Variants of a minibinder against a HEPN domain-containing protein

Our target is a HEPN domain-containing protein from the DPANN group, or possibly one domain of it: MIEKKIDWKECCDKRIAKRIAPDTNLINSLKKTSHNKLKSSEELSTSEVTASSKFILAYDSLRELLEALALTKGFKIYNHECYTSFLNEIMNESIKAEEFDEIRKIRNKINYYGEELDIEDSQDQLNKIRSIRNFILNLLK

We start from this 90-residue minibinder: GNEDIEKLARMLADIEKTIDENFDKFTNEDMSDFLDYLGFAQEKLKQIKVELAEAEGSGDSAKIAALARLVKELIAIANKLASMVAKALQ

Predicted complex (target, then binder):
Amino acid sequence: MIEKKIDWKECCDKRIAKRIAPDTNLINSLKKTSHNKLKSSEELSTSEVTASSKFILAYDSLRELLEALALTKGFKIYNHECYTSFLNEIMNESIKAEEFDEIRKIRNKINYYGEELDIEDSQDQLNKIRSIRNFILNLLK
Amino acid sequence: GNEDIEKLARMLADIEKTIDENFDKFTNEDMSDFLDYLGFAQEKLKQIKVELAEAEGSGDSAKIAALARLVKELIAIANKLASMVAKALQ
Repeated sequence: MIEKKIDWKECCDKRIAKRIAPDTNLINSLKKTSHNKLKSSEELSTSEVTASSKFILAYDSLRELLEALALTKGFKIYNHECYTSFLNEIMNESIKAEEFDEIRKIRNKINYYGEELDIEDSQDQLNKIRSIRNFILNLLK
Repeated sequence: GNEDIEKLARMLADIEKTIDENFDKFTNEDMSDFLDYLGFAQEKLKQIKVELAEAEGSGDSAKIAALARLVKELIAIANKLASMVAKALQ
């Protein structure tokens, strides 16, 4: 089964993504809050109780860096699905876009269906999140 | 069945229209919540339609019944989103 994904044109046509003036202060604020959320995730002890929370914090830290990156390209993006399209079509990073899209779907299962991650799955996702975050941080330098 | 899918599609279209018509009345936080919630529901409905067509073609009655239950869950999600949007407009 081939899953059709929203493309960047549709994101813009539906006003889920829009042009916005760059805002250096907001970009810097997002970098700071992103760092703090990842740090908070890492400072939580690892257990079955905390595994999903550690993932959600790390995911939010990634989303905030994506928001900062989008701002440097002049875009405000309102939903998480359109960050996949942004990475693929604006940043030309198809592999990173696919990786983010998989992580986003896990976040949706937790956020909307109340699913939980076990420790191993949480750690696997944190590693992928850190890898993508490092890529984005190098672009934001 | 198909009746619930059509109901869900209409609900999501109506919610989308309401958000679009009132775009400037919402905070950025509300817009992010609404559009992510709506995007999730729309993405899931597209997936269900594909899976239903496949299950109907193969005569997989158990899968058809499971998909019908997922549609009802999405209707509940759409009702919740509609309530969130209506509350934000008060």

The structures and the effect of each mutation are inferred from computer predictions, not measured.

1. We begin in the binder's second helix, changing Glu54 to Met. Computed binding stays about the same, so we keep the starting design. The glutamate only grazes the target's Met1, whereas methionine settles against it. Two nonpolar side chains make a reasonable pair, but this contact at the very tip of the target chain seems to add little.

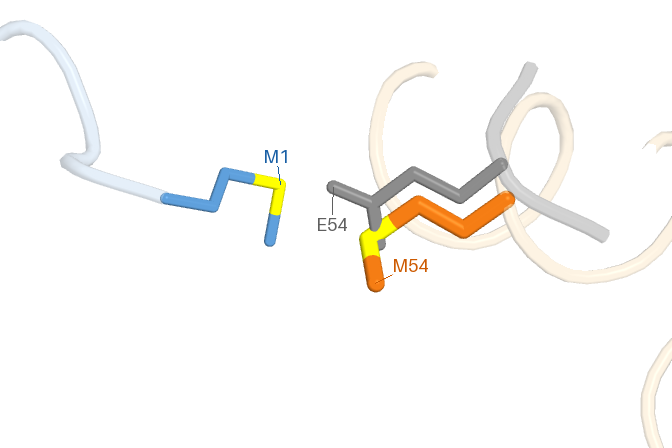
Binder Glu54 to Met beside target Met1, with the old side chain in gray, the new one in orange and the target residue in blue. Dashes in these pictures mark polar contacts in a single prediction; the text follows the consensus of the predictions, so the two can differ.

2. In the same helix, we take Asp36 to Ser. This is predicted to be severely damaging. The aspartate lies against the target's Asn79 and His80, hydrogen-bonds to the His80 backbone and to Tyr112, and forms a salt bridge with Arg107. With serine, the binder can no longer be placed reliably on the target. A shorter, neutral side chain presumably cannot hold all those partners together.

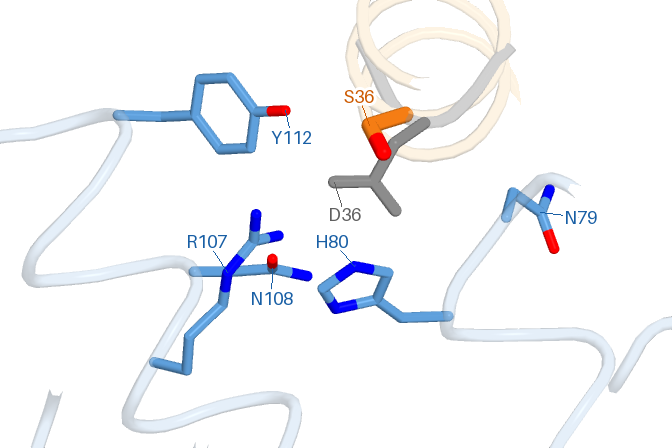
Asp36 to Ser, laid onto the earlier design's pose, near target Asn79, His80, Arg107 and Tyr112.

3. Over in the first helix, Glu16 to Gln makes computed binding go down. The glutamate forms a salt bridge with the target's Lys14, and the variant's position on the target is uncertain. Since glutamine has nearly the same shape, the missing negative charge is the likely cause.

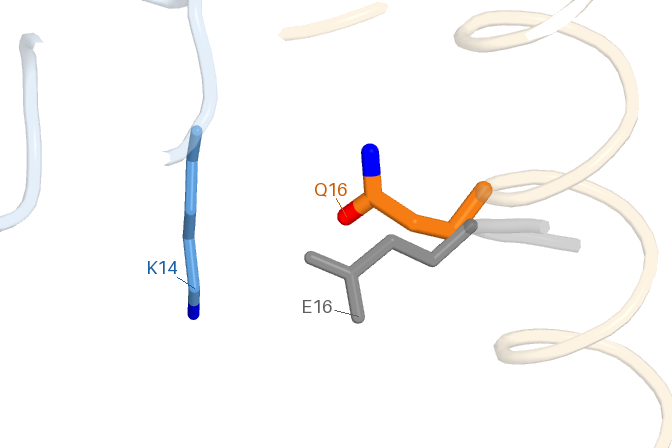
Glu16 to Gln, shown with target Lys14.

4. Now consider Asn28 to Asp, early in the second helix. The mutation is computed to be favorable, and this variant becomes the best design so far. Asparagine already hydrogen-bonds to the target's Tyr78. Aspartate keeps that bond and also rests against both Tyr78 and the target's Lys76. A carboxylate is a strong hydrogen-bond acceptor, and the nearby lysine may welcome its charge, although no salt bridge appears.

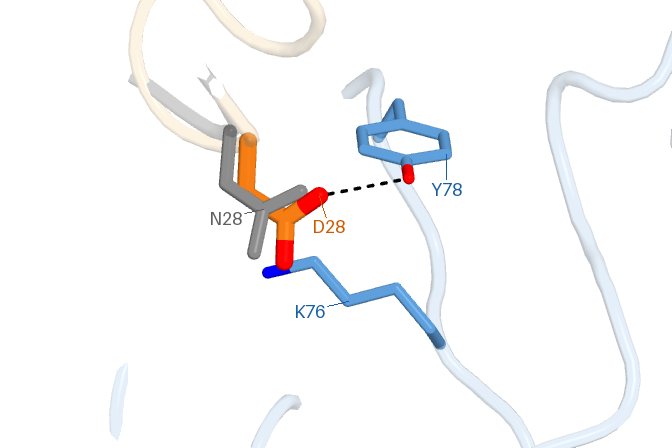
Asn28 to Asp, next to target Lys76 and Tyr78.

5. With Asp28 in place, we change Phe23 to Arg in the first helix. Computed binding goes up, and we carry the arginine forward. Phenylalanine leans on the target's Arg15 and Tyr78. Arginine gives up the tyrosine, but stays against Arg15 and hydrogen-bonds to its backbone. Elsewhere, the backbone of binder Tyr37 gains a hydrogen bond to target Tyr112. Notice that two positive charges now sit close together; the new bonds apparently outweigh their repulsion.

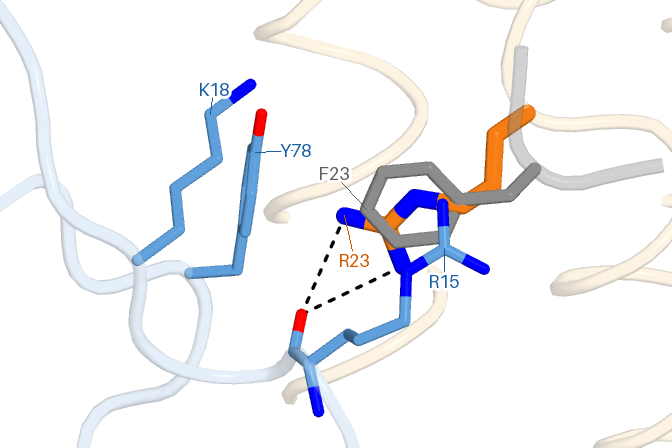
Phe23 to Arg, among target Arg15, Lys18 and Tyr78.

6. At the same position, Arg23 to Trp is computed to be unfavorable. Tryptophan still lies against the target's Arg15, but the hydrogen bond to that backbone is gone, as is the one from binder Tyr37 to target Tyr112. Together with phenylalanine, this suggests that an aromatic surface is worth less here than a polar interaction.

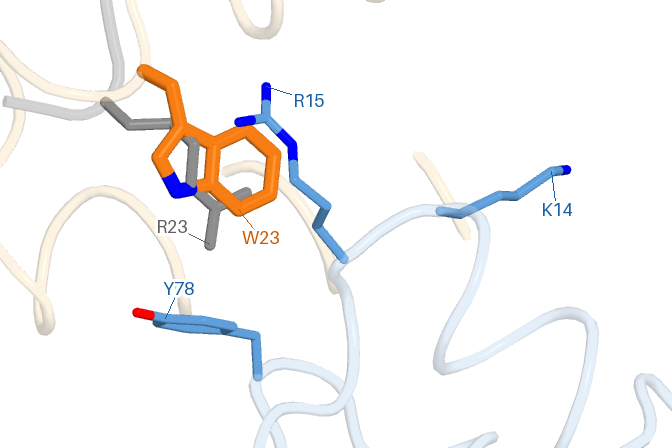
Arg23 to Trp, with target Lys14, Arg15 and Tyr78.

7. What about Arg23 to Ala? Computed binding drops, so arginine stays. Alanine makes no lasting contact with the target, and although binder Asp28 picks up contact with target Lys76, that does not compensate. Relieving the repulsion from the target's Arg15 seems not to pay when the hydrogen bond and the packing go with it.

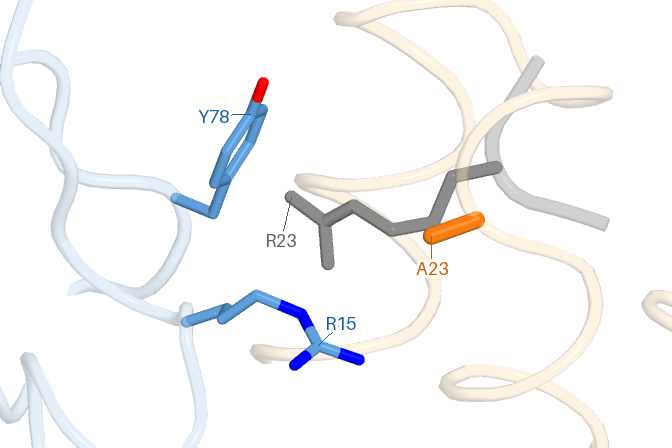
Arg23 to Ala, shown with target Arg15 and Tyr78.

8. Next we reverse a charge in the second helix, Lys44 to Glu. This is predicted to be advantageous, and Glu44 joins Asp28 and Arg23 in the best design so far. Lysine simply rests on the target's Tyr113, while glutamate, a good acceptor for a tyrosine hydroxyl, adds a hydrogen bond. Leu70, Glu73 and Leu74 of the binder's third helix also come into contact with Tyr113, so the gain may reflect both the bond and a snugger fit around the ring.

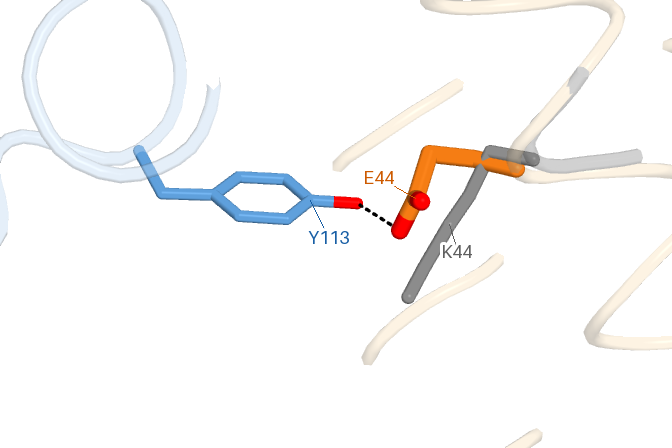
Lys44 to Glu, beside target Tyr113.

9. Staying in the second helix, we change Asp36 to Asn. Computed binding falls sharply, and no dependable arrangement of the complex emerges. Asparagine is about the size of aspartate and can still form hydrogen bonds, but it cannot make the salt bridge to the target's Arg107. Serine and asparagine thus point to the same inference: this site needs the carboxylate itself.

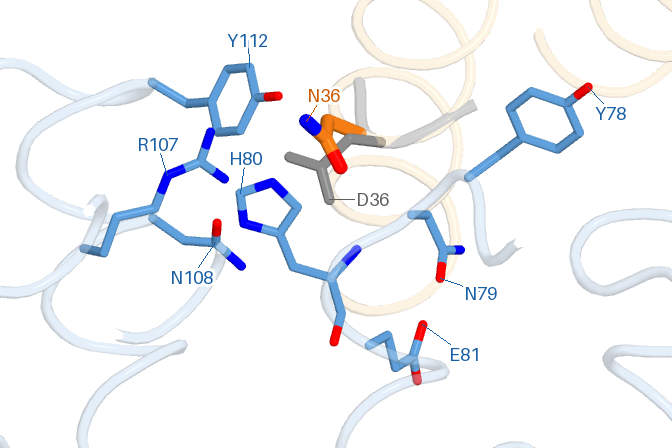
Asp36 to Asn, laid onto the earlier design's pose, near target Asn79, His80, Arg107 and Tyr112.

10. In the third helix, Leu74 to Trp is computed to be strongly unfavorable. Leucine sits against the target's Tyr113; tryptophan does too, and even hydrogen-bonds to it. But the binder shifts, its Leu70 and Glu73 leave Tyr113, and its Tyr37 loses the backbone bond to target Tyr112. The bulky ring probably does not fit the original arrangement, and its new bond cannot pay for the disruption.

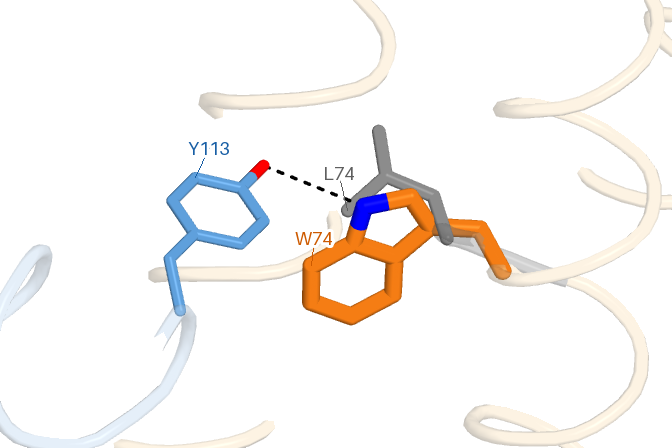
Leu74 to Trp, next to target Tyr113.

11. One helical turn away, we take Leu70 to Phe. This variant is predicted to be very damaging. Where leucine touches the target's Tyr113, phenylalanine meets the target's Leu44 and Thr50, with the binder displaced. Binder Leu74 also parts from Tyr113, and binder Lys46 from target Glu3. Both third-helix positions seem better served by leucine than by a larger, rigid ring.

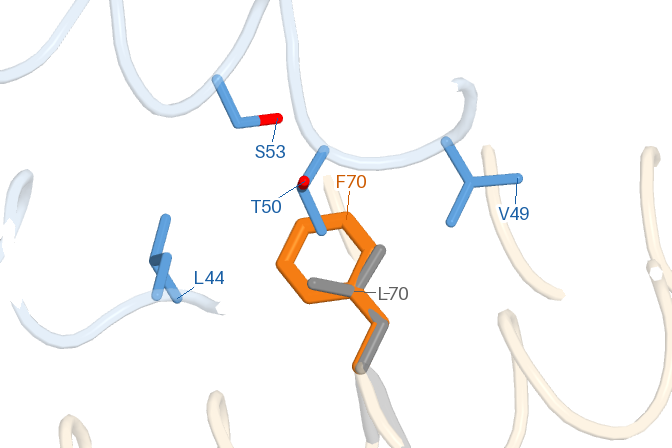
Leu70 to Phe, with the old binder laid onto the new pose, near target Leu44, Val49, Thr50 and Ser53.

12. Back in the second helix, Phe40 to Ser sends computed binding steeply down. The phenyl ring spans the target's Asn108, Tyr112 and Tyr113, whereas serine reaches only Tyr112. Binder Glu44 loses its hydrogen bond to Tyr113, and binder Lys46 its contact with target Glu3. The ring likely fills the space by the two tyrosines and helps keep its neighbours aligned.

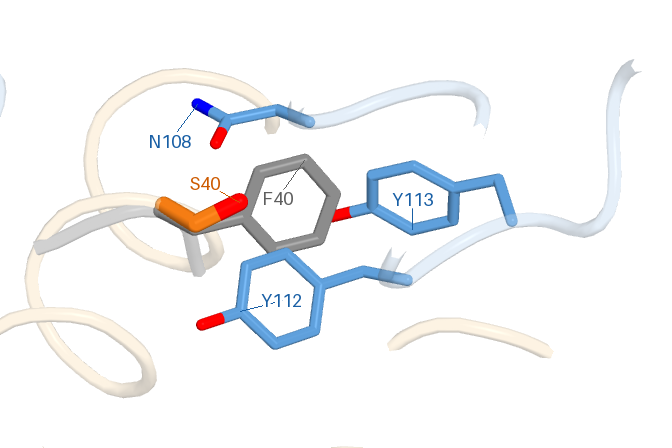
Phe40 to Ser, among target Asn108, Tyr112 and Tyr113.

13. Further along that helix, Glu54 to Ala is predicted to be tolerated, with no real change, and we do not adopt it. In the best design so far, the glutamate hydrogen-bonds to the backbone of the target's Met1. Alanine has no consistent partner, while binder Ser32 gains contact with target Tyr78. As with methionine earlier, position 54 appears to matter little.

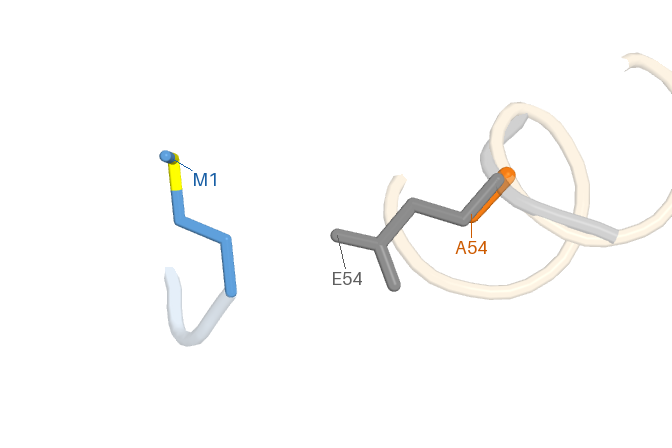
Glu54 to Ala, shown with target Met1.

14. Now we change Met31 to Arg, also in the second helix. The result is computed to be highly unfavorable. Either side chain lies against the target's Tyr78, but in the variant, binder Arg23 loses its hydrogen bond to the backbone of target Arg15. One plausible reading is that another positive charge is hard to accommodate near two arginines that are already close.

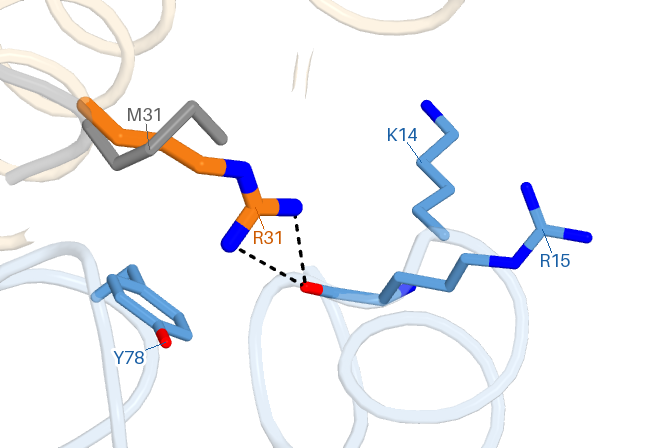
Met31 to Arg, with target Lys14, Arg15 and Tyr78.

15. With Phe40 to Asn, computed binding goes down by a wide margin. Asparagine hydrogen-bonds to the target's Asn108 and Tyr112, and binder Ser32 gains contact with target Tyr78. However, position 40 no longer touches target Tyr113, and the bonds from binder Glu44 to Tyr113 and from the binder's Tyr37 backbone to Tyr112 disappear. Taken with serine, this suggests that small polar groups cannot replace the ring's broad packing, even when they find partners.

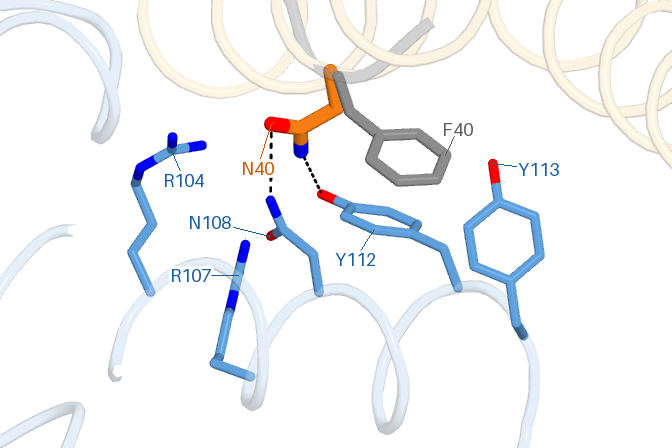
Phe40 to Asn, among target Arg104, Arg107, Asn108, Tyr112 and Tyr113.

16. Here is a charge reversal in the first helix, Arg23 to Asp. Computed binding is essentially unchanged, so we keep arginine. Aspartate forms a salt bridge with the target's Arg15, replacing arginine's packing and backbone hydrogen bond and removing the like-charge pairing. Position 23 seems to reward a polar link to Arg15, and either charge can supply one.

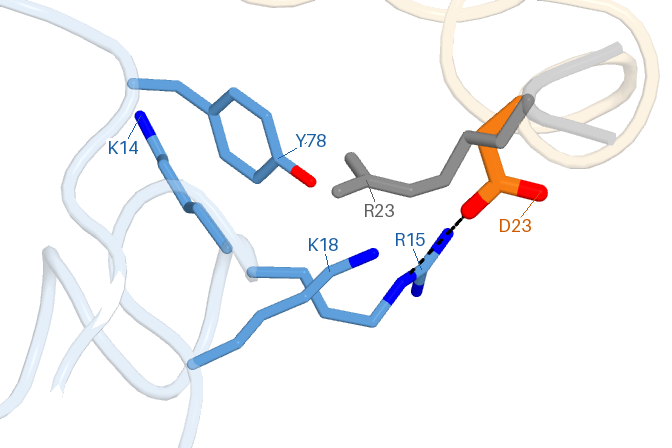
Arg23 to Asp, near target Lys14, Arg15, Lys18 and Tyr78.

17. In the second helix, we shorten Gln47 to Asn. The mutation is computed to be neutral and is not carried forward. Glutamine only brushes the target's Met1, Ile2 and Glu3. Asparagine makes firmer contact with Glu3, but binder Lys46 loses its own contact there, which looks like an even trade at the edge of the interface.

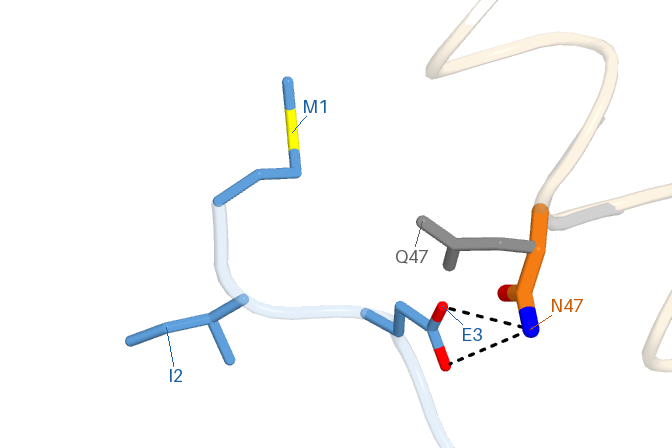
Gln47 to Asn, beside target Met1, Ile2 and Glu3.

18. Suppose we change Met31 to Tyr. This is predicted to be damaging, though less so than arginine at that position. Tyrosine preserves the contact with the target's Tyr78, and binder Ser32 gains a hydrogen bond to that residue's backbone. Yet binder Arg23 loses both its bond and its packing with target Arg15. Both replacements disturb Arg23, so the slim, neutral methionine may suit this spot because it leaves that neighbour in place.

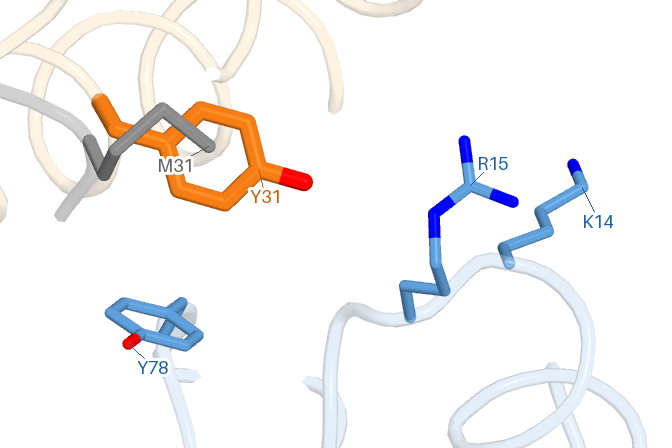
Met31 to Tyr, shown with target Lys14, Arg15 and Tyr78.

19. In the same helix, we take Tyr37 to Arg. Computed binding rises, making this the best design so far. Tyrosine rests on the target's Tyr112 and bonds to it through the binder backbone. Arginine keeps the packing, as its long chain and flat guanidinium group allow, but that bond is absent, and binder Glu73 no longer touches target Tyr113. The contacts do not explain this gain.

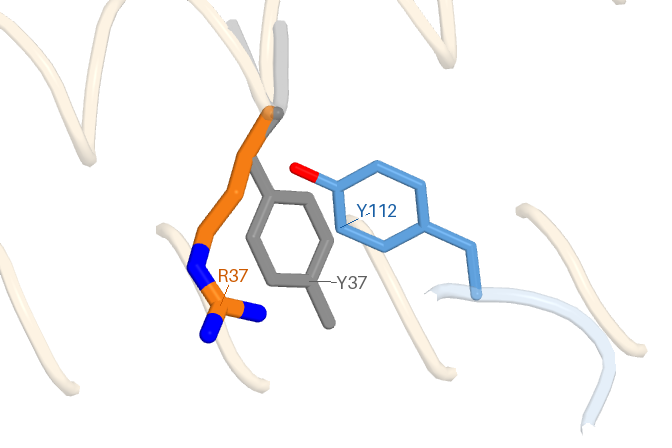
Tyr37 to Arg, next to target Tyr112.

The best design overall therefore carries Phe23 to Arg, Asn28 to Asp, Tyr37 to Arg and Lys44 to Glu. Its computed binding is far better than that of the starting design, and its interface is predicted with confidence.

Here is its sequence: GNEDIEKLARMLADIEKTIDENRDKFTDEDMSDFLDRLGFAQEELKQIKVELAEAEGSGDSAKIAALARLVKELIAIANKLASMVAKALQ

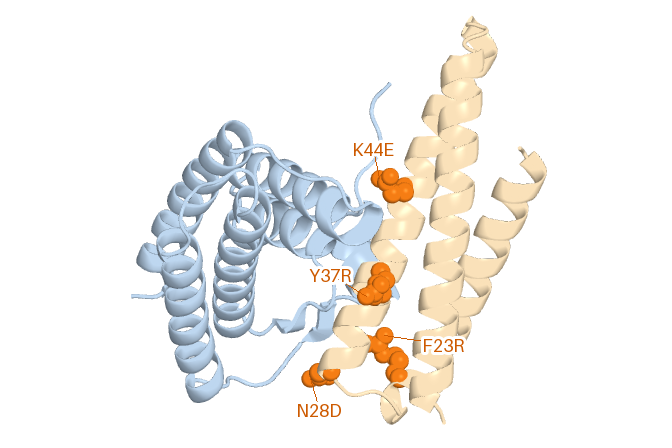
The whole final complex, with the target in pale blue, the binder in pale orange and the side chains that differ from the start as orange spheres.

So what does this target want from a binder? Above all, the predictions favor two anchors on the binder's second helix. One is an aspartate at 36, joining the target's Arg107, Tyr112 and His80 backbone. The other is a broad nonpolar ring at 40, with phenylalanine covering the target's Asn108, Tyr112 and Tyr113. Around target Tyr113, they also favor a hydrogen-bond acceptor, glutamate, at binder position 44, supported by leucines at 70 and 74.

Near the target's Tyr78 and Arg15, the predictions favor aspartate at binder position 28, methionine at 31, and a side chain at 23 that makes a polar link to Arg15, either arginine or aspartate. Arginine is preferred to tyrosine at 37, for reasons that remain unclear. Glutamate is preferred to glutamine at 16, although its salt bridge to target Lys14 is not among the final contacts. Binder Asp20 and Glu43 pair with target Arg15 and Arg104, respectively, but no variant tests them.

The changes to avoid, according to these predictions, are neutralizing Asp36, replacing Phe40 with a small polar residue, putting arginine or tyrosine at 31, and crowding 70 or 74 with aromatic rings. The mutations at 47 and 54, facing the start of the target chain, make little computed difference. And an added hydrogen bond is not predicted to help when it comes at the cost of the surrounding packing.